Swapping side chains on a nanobody against a lipocalin-like protein

Our target was a bacterial lipocalin-like domain-containing protein.

Target sequence, possibly a single domain of that protein: MIDQLCTAHEADGAPLVPLRLEMAMKRRARHLAALAAVLSAGCSGAPRQELAPDAEALVGVWRVDLRPTPDAEPYYQEFIVEGVEGDTIRGTFYGTPIEHGRINTDWGQVRFAFTTADGSGPYNTSGVLSGTRVQGTTHSLGRRFLAVWSAERTP

Starting nanobody, numbered sequentially along the chain: QVQLQESGGGLVQAGGSLRLSCAASGITSSDYLAAWYRQTPGKQRERIAIILSGGNTFYVDSVKGRFTISRDDAKNTMYLQMNSLIPEDTAVYYCNLKMYGDKTVEEFWGRGTQVTVSS

Structure prediction before any mutation:
């Protein structure tokens, strides 16, 4: 619901919905103009505003534990999220600049993915913010392994 | 070549305030993150505050609410405002800067400035 559904009464009565429908389906931009804000009087069954997860909660410094097995000693590396703009994310992972970073909040959590690379080839990383922790995986395409990791905020 | 110079350290009584400055020269871009570290003798250097290129700030718990990191990109200078100082804040304070490149992050350090908090 629909930011202006109940108020779509244009002066000349022209419907305005098609464009907004397509936009809503494809680009749920994080730039909240949104507020779908809220609402006024007229709407029957006034919708409860459902707060989307806040992608800004991912911004910050994360300590990633990349231990090779569950019983190994911790192996800490840094994941820095410099910023989130729209559905993009930038920063560094394992000291390497993030490329092609994307974020999606449409499914009830802050989910993200990005690429990094070094001399061994590219790595694909994806993860999710769950409460105060990040859970993620990093897939080495050059060396063909899957790292499973978690992260906590701070040093 | 990027060079960092800290200033503003010194002796201060507990409960007092200091403001540290870090002047950067040789910077050609504001696409960097900056941090303050501190070190006491015999211990590892600890990052206590960080400011991202977009202005977001983060602090370790021991200084949160008392210290404020900031940056002035027009002057290429970073600051650490230190309030409500306690003797445990006595350390050498270092400015750190990480510049984003295409496929690298280049790191620079200042030489440090001593802060001494007396009770």
């Amino acid at each position: 619901m629909i930011d202006q559904l109940c108020t779509a009464h244009e002066a000349d009565g022209a419907p305005l919905v098609p464009l907004r429908l397509e936009m809503a389906m494809k680009r749920r931009a994080r730039h909240l103009a949104a507020l779908a804000a809220v609402l006024s009087a007229g709407c029957s069954g006034a919708p409860r505003q459902e707060l989307a997860p806040d992608a800004e909660a991912l911004v910050g410094v994360w300590r990633v534990d990349l231990r090779p097995t569950p019983d190994a000693e911790p192996y800490y590396q840094e994941f820095i999220v410099e910023g989130v703009e729209g559905d993009t994310i930038r920063g560094t992972f394992y000291g390497t600049p993030i490329e092609h970073g994307r974020i999606n909040t449409d499914w009830g959590q802050v989910r993200f993915a990005f690429t990094t690379a070094d001399g061994s080839g590219p790595y694909n990383t994806s993860g999710v913010l769950s409460g105060t922790r990040v859970q993620g995986t990093t897939h080495s395409l050059g060396r063909r392994f899957l790292a499973v990791w978690s992260a906590e905020r701070t040093p | 070549q990027v060079q960092l110079q800290e200033s503003g350290g010194g002796l201060v009584q507990a409960g007092g305030s200091l403001r540290l400055s870090c002047a950067a020269s040789g910077i050609t871009s504001s696409d960097y993150l900056a941090a303050w570290y501190r070190q006491t003798p015999g211990k590892q250097r600890e990052r206590i505050a960080i400011i991202l290129s977009g202005g977001n700030t983060f602090y370790v718990d021991s200084v949160k609410g008392r210290f404020t990191i900031s940056r002035d990109d027009a002057k290429n200078t970073m600051y650490l405002q230190m309030n409500s100082l306690i003797p445990e804040d006595t350390a050498v304070y270092y400015c750190n800067l990480k510049m984003y490149g295409d496929k690298t992050v280049e790191e620079f350090w200042g030489r440090g400035t001593q802060v001494t908090v007396s009770s």

All the structures and outcomes here were computed, so experiments might show different effects on binding.

We began with N56Y+F58S+Y100I, which greatly improved predicted affinity. In the binder's CDR2, N56 had only grazed target V59, whereas tyrosine lay across V59, G60 and V61. F58 had rested on target G60, and serine just brushed T154 and P155. In CDR3, Y100 had hydrogen-bonded to target E82 and leaned on T92, while isoleucine settled against G91, T92 and P97. Elsewhere, binder L52 gained contact with target G60 and I80, binder V60 left P155, and binder D31 came near the like-charged E82. Better nonpolar packing may explain the gain, though we could not credit any one swap. We carried all three forward.

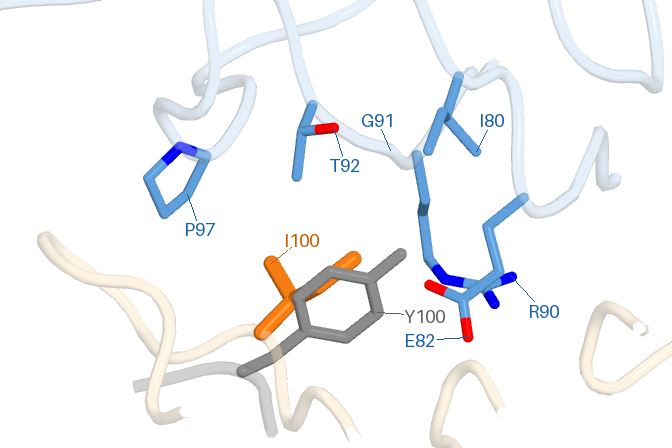
Y100I beside target E82, G91, T92 and P97, with the old side chain gray, the new one orange and the target's residues blue. Only one of the repeated predictions is pictured each time, with dashes for its possible hydrogen bonds; a bond that most other predictions lack is treated as absent in the text.

Once S30N was made in CDR1, the modelled interaction was about the same as in the best design so far. Neither serine nor asparagine kept steady contact with the target, so this small polar exchange probably had little to act on. Binder Y56 also slipped off target V61, at no apparent cost. We kept the serine.

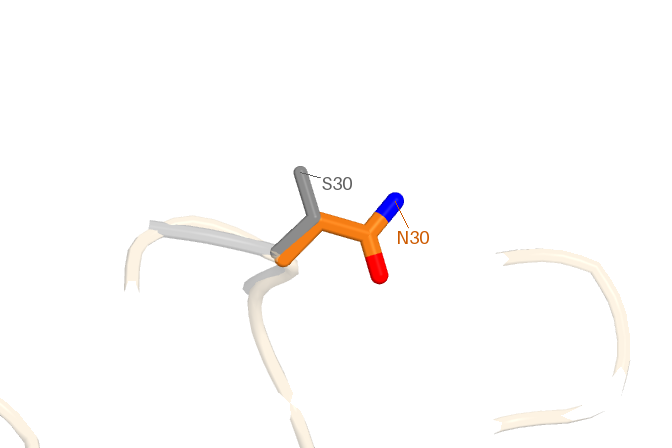
S30N, with no target residue near enough to be drawn.

Due to D102F in CDR3, the predicted interaction was undermined. The aspartate had only skimmed target P97 and E99, and phenylalanine skimmed just E99. You might expect that removing an acid near a glutamate would help, but the ring found nothing to settle on. Such faint contacts did not really explain the loss, and D102 stayed.

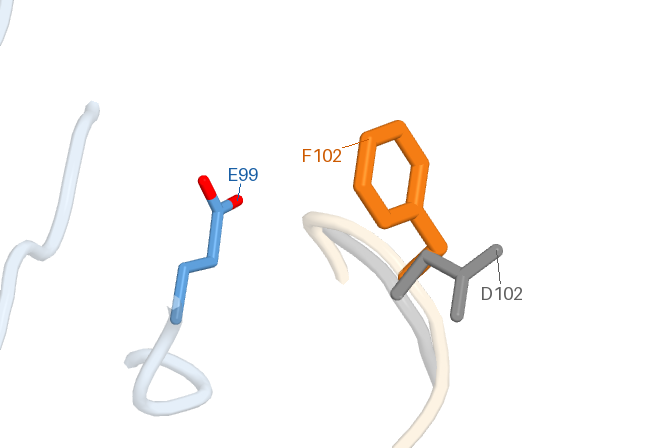
D102F near target E99.

Next door, K103R weakened predicted affinity. Lysine had lightly touched target P97, and arginine reached E99 as well, but without forming a salt bridge. Binder Y56 lost target V61, though that had happened harmlessly with S30N. The cause was therefore unclear, and we retained the lysine.

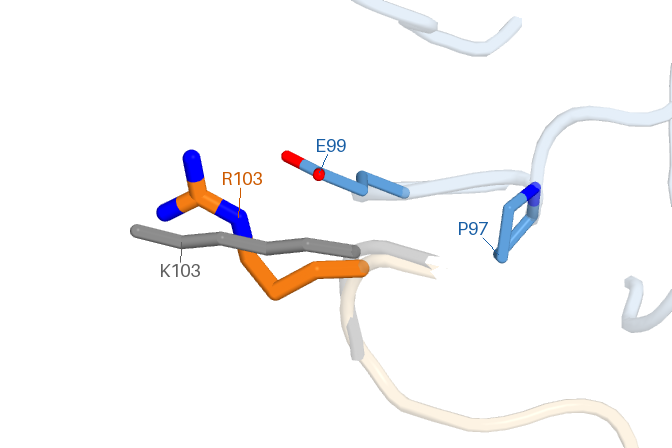
K103R alongside target P97 and E99.

With Y56N+I100R+G101L in place, the modelled interaction was severely undermined. The complex could no longer be placed with confidence, so we had no new contacts to read. The design had given up the tyrosine covering target V59, G60 and V61, put a charge where isoleucine met G91, T92 and P97, and enlarged a glycine at the edge of P97. Any of these could have been responsible, and none was kept.

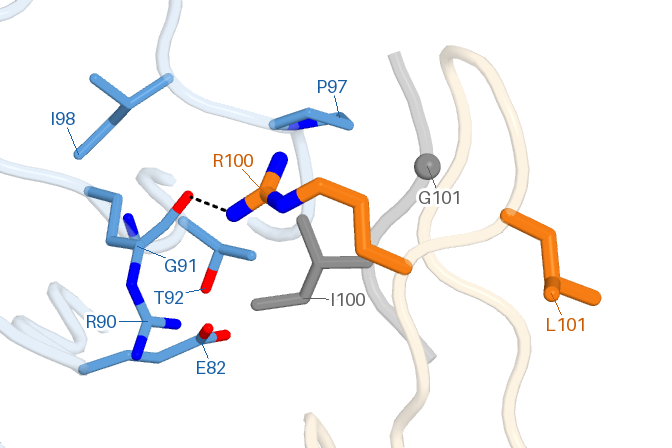
I100R+G101L among target residues including E82, G91, T92 and P97.

Due to Y32V+Y56F+D102N, predicted binding fell sharply, again with no reliable arrangement of the two proteins. Binder Y32 had only brushed target E82, and binder D102 had brushed P97 and E99, while Y56 had made firm contact along V59, G60 and V61. A residue that hardly meets the target can still support its own loop, so we could not assume the peripheral swaps were harmless. All three were set aside.

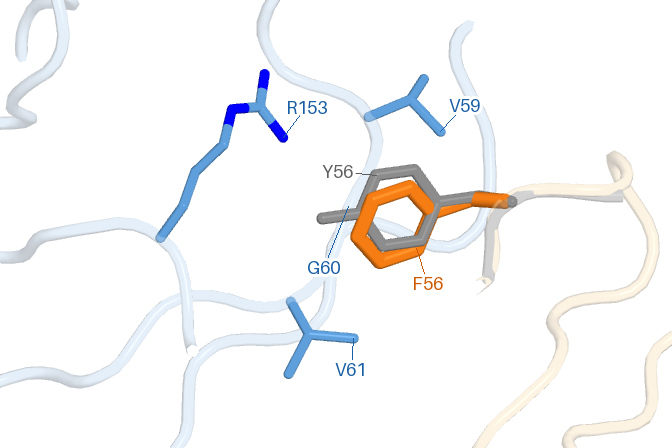
Y56F, laid onto the earlier design's pose, with target V59, G60, V61 and R153.

L52F, in CDR2, greatly weakened predicted affinity. The leucine had nestled against target G60, I80 and E82, and with phenylalanine no trustworthy binding position emerged. Both side chains are hydrophobic, which suggests that shape mattered here: a broad, rigid ring may not fit where the branched leucine sat. L52 remained.

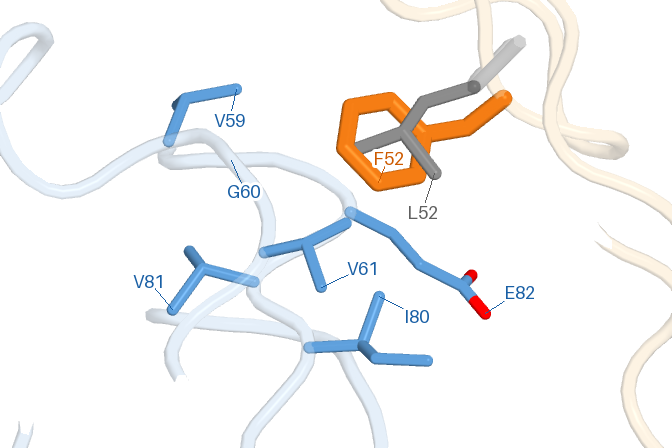
L52F with target residues including G60, V61, I80 and E82.

Once T104L was made in CDR3, the computed interaction was badly undermined, and the docking became uncertain. The threonine had made only glancing contact with target P97, hardly enough to account for this. Threonine has a hydroxyl and branches close to the backbone, so it may have been helping to shape the loop. We left it in place.

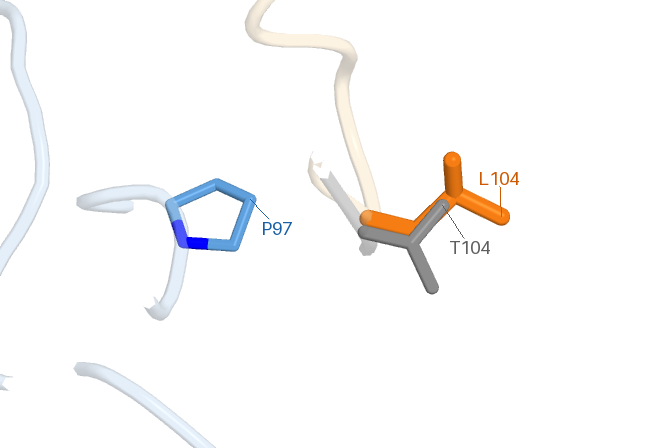
T104L next to target P97.

Due to Y56F, now on its own, the predicted interaction was weakened. Tyrosine had covered target V59, G60 and V61, and phenylalanine still covered V59 and G60. We had already seen that contact with V61 could be spared, so the missing hydroxyl seemed the likelier cause. This loss was milder than with Y32V+Y56F+D102N, suggesting that the other swaps had contributed there. We stayed with tyrosine.

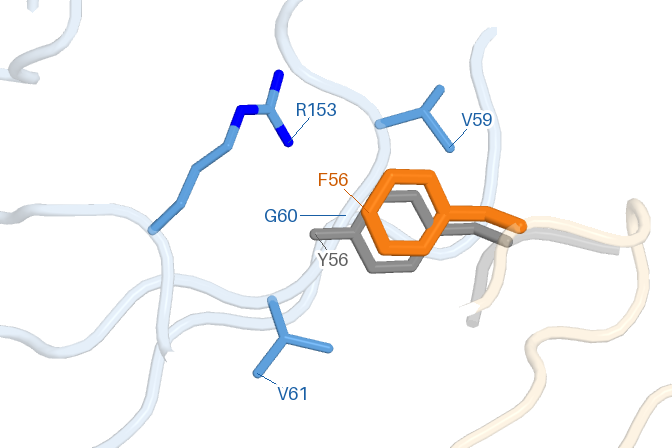
Y56F facing target V59, G60, V61 and R153.

For L52M+S58N+V105L, predicted affinity was far lower, and the binder had no dependable placement. Binder L52 had sat against target G60, I80 and E82, binder S58 had grazed T154 and P155, and binder V105, in CDR3, had rested on P97. Each swap looked conservative, yet each lengthened a side chain, which might have crowded a close fit. We could not separate their effects and adopted none.

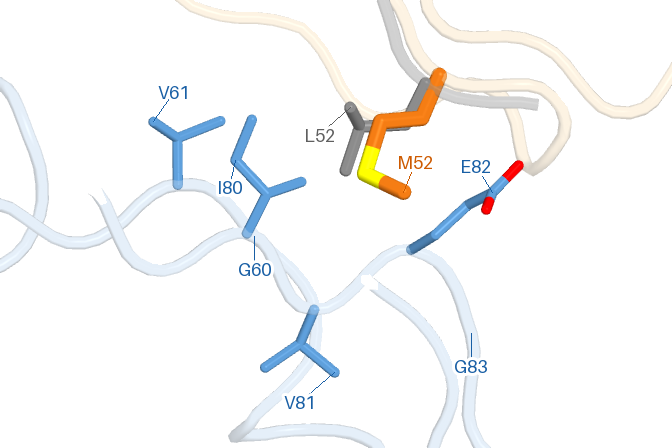
L52M, overlaid on the earlier design's pose, near target G60, I80 and E82.

Once L33I was made in CDR1, the predicted interaction was strengthened. Leucine had contacted target I80 and E82, whereas isoleucine contacted only I80, so the contacts alone did not explain the gain. Perhaps moving the branch nearer the backbone preserved the hydrophobic pairing while giving the charged E82 more room. This became the best design so far.

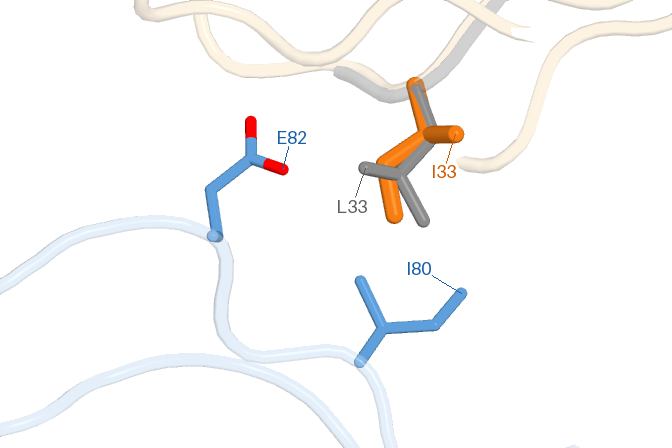
L33I beside target I80 and E82, with the old binder laid onto the new pose.

Due to V105R, the modelled interaction was heavily undermined. Arginine still lay against target P97, as valine had, but binder I100 lost its hold on G91 and P97. The long, charged side chain had gained no salt bridge and may have disturbed the neighboring CDR3 packing. We kept the valine.

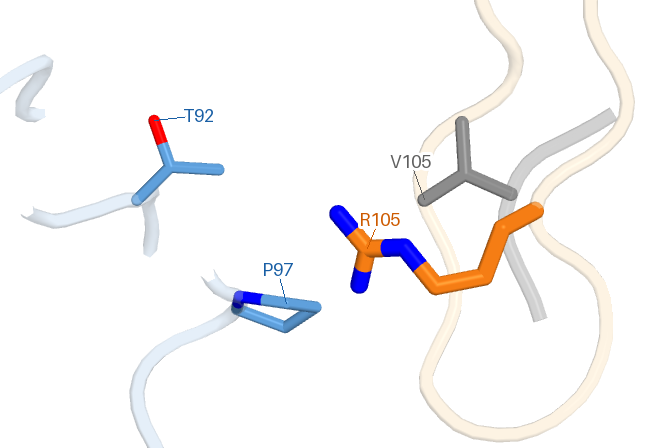
V105R near target T92 and P97, with the previous binder superimposed on the new pose.

G101V, also in CDR3, lowered predicted affinity by a wide margin. Glycine had just touched target P97, and valine made no lasting contact at all. Binder V105 picked up target T96, but binder L52 lost E82 and binder I100 lost G91. Glycine permits backbone turns that larger residues resist, so the loop may have needed that freedom. This would also fit the earlier design containing G101L. The glycine stayed.

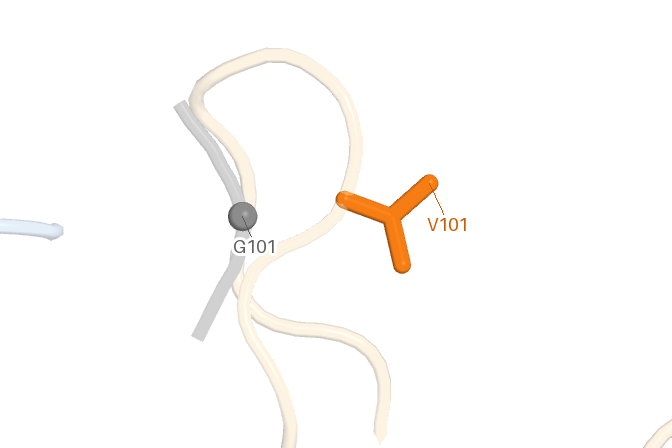
G101V, with no target residue within drawing range.

Once D31Y was made in CDR1, the computed interaction was strengthened. The aspartate had formed a salt bridge with target R90, but it also sat close to the negative E82. Tyrosine instead lay against E82 and hydrogen-bonded to the backbone of target G91. Binder V105 gained target T96, while binder I100 let go of G91. Relief from repulsion, together with the new contacts, apparently outweighed the lost salt bridge. We carried Y31 forward in the best design so far.

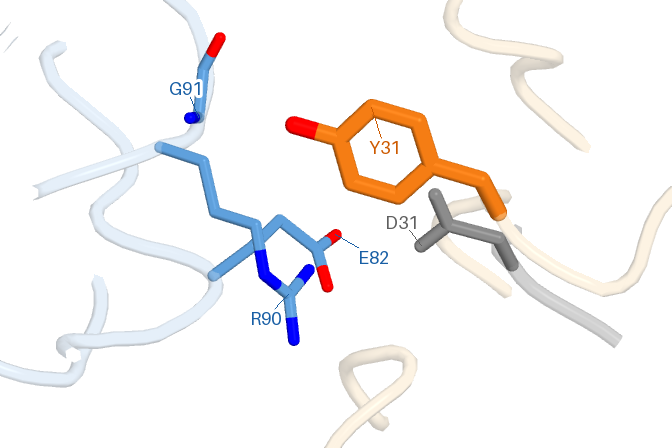
D31Y with target E82, R90 and G91.

Due to V105F, predicted binding was much weaker, and no convincing complex was found. By now the valine was tucked against target G95, T96 and P97. Since an uncharged ring fared poorly just as arginine had, size seemed a better common explanation than charge. We held on to V105.

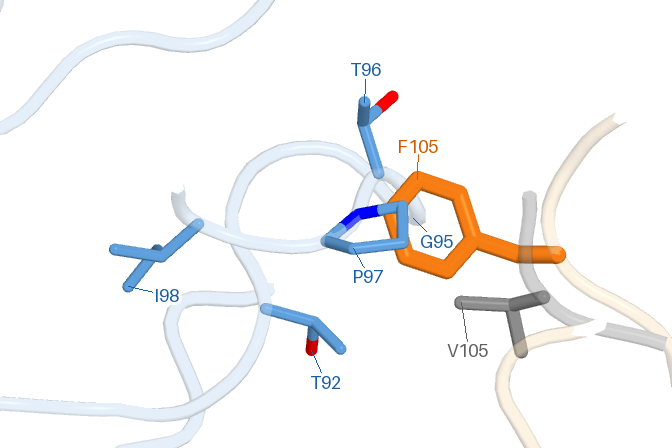
V105F, placed on the earlier design's pose, near target G95, T96 and P97.

I100Y, which restored the starting residue, greatly reduced predicted affinity. Isoleucine had been seated against target E82, T92 and P97, and with tyrosine the binder's position became unreliable. The starting design had accommodated this ring, so the surrounding swaps may have left it less room. That supported isoleucine in the present setting, without telling us its share of the first gain. I100 stayed.

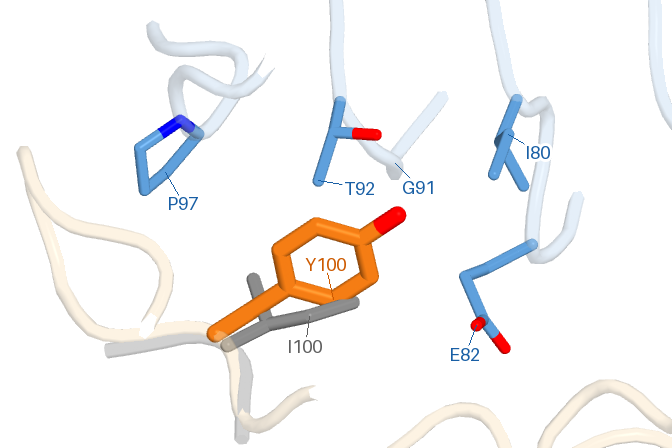
I100Y, set onto the earlier design's pose, among target E82, G91, T92 and P97.

Once S53V was made in CDR2, the modelled interaction was undermined. Serine had hydrogen-bonded to target E82 through both its backbone and its hydroxyl. Valine preserved the backbone bond but could offer only nonpolar contact from its side chain. That was probably a poor exchange next to a carboxylate, and we kept the serine.

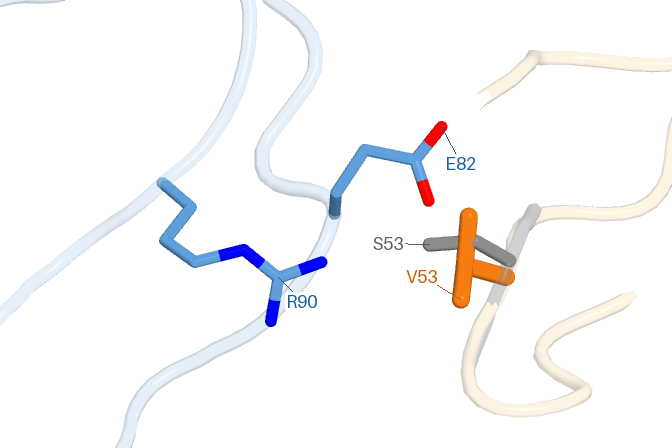
S53V beside target E82 and R90.

Due to V105Y, the predicted interaction was strongly undermined. Valine had fitted against target G95, T96 and P97, while tyrosine met only P97 and the whole binder shifted. Binder I33, Y56 and I100 picked up target E82, V61 and G91, respectively. However, binder Y31 lost both its packing on E82 and its hydrogen bond to G91, and Y56 left V59. Bulk at position 105 again seemed to disrupt the wider fit, and the swap was dropped.

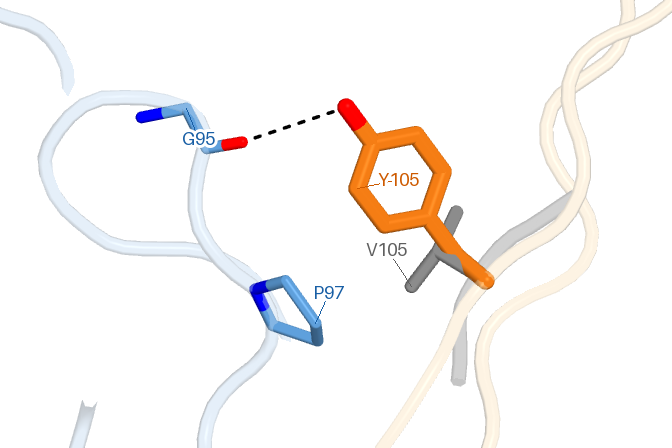
V105Y near target G95 and P97, with the old binder overlaid on the new pose.

The best design overall was thus D31Y+L33I+N56Y+F58S+Y100I. It was predicted to bind far better than the starting nanobody, with a confidently modelled interface.

Final sequence: QVQLQESGGGLVQAGGSLRLSCAASGITSSYYIAAWYRQTPGKQRERIAIILSGGYTSYVDSVKGRFTISRDDAKNTMYLQMNSLIPEDTAVYYCNLKMIGDKTVEEFWGRGTQVTVSS

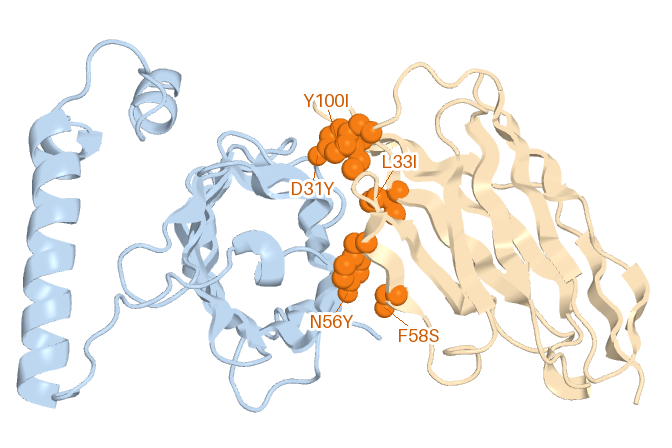
The whole final complex, with the target pale blue, the binder pale orange and the side chains that differ from the start as orange spheres.

So what did this target want? Along its strands, the predictions favored closely fitted hydrophobic side chains: binder I33 on target I80, binder I50 on V61, and binder L52 across G60, I80 and E82. Around target E82, they favored neutral partners able to hydrogen-bond, with binder S53 bonding to the carboxylate and binder Y31 lying against it while bonding to the backbone of G91. Position 56 preferred tyrosine, whose ring covered target V59 and G60. In the final model it also hydrogen-bonded to target R153, a possible reason why phenylalanine fell short.

In CDR3, the predictions favored compact, branched side chains, with I100 against target E82, T92 and P97, and V105 against G95, T96 and P97. The final interface also had salt bridges from binder R47 to target E78 and from binder K103 to target E99. Binder S58 hydrogen-bonded to the backbone of target T154 and P155, and binder V60 rested on P155. Of these, only position 103 was tested alone, and lysine was preferred to arginine.

The predictions argued against aromatic rings at binder positions 52 and 100, anything larger than valine at 105, an acid at 31, and removing the hydroxyl at 53 or 56. They also favored leaving G101, D102 and T104 alone, since swaps there were costly even though those binder residues had scarcely met the target.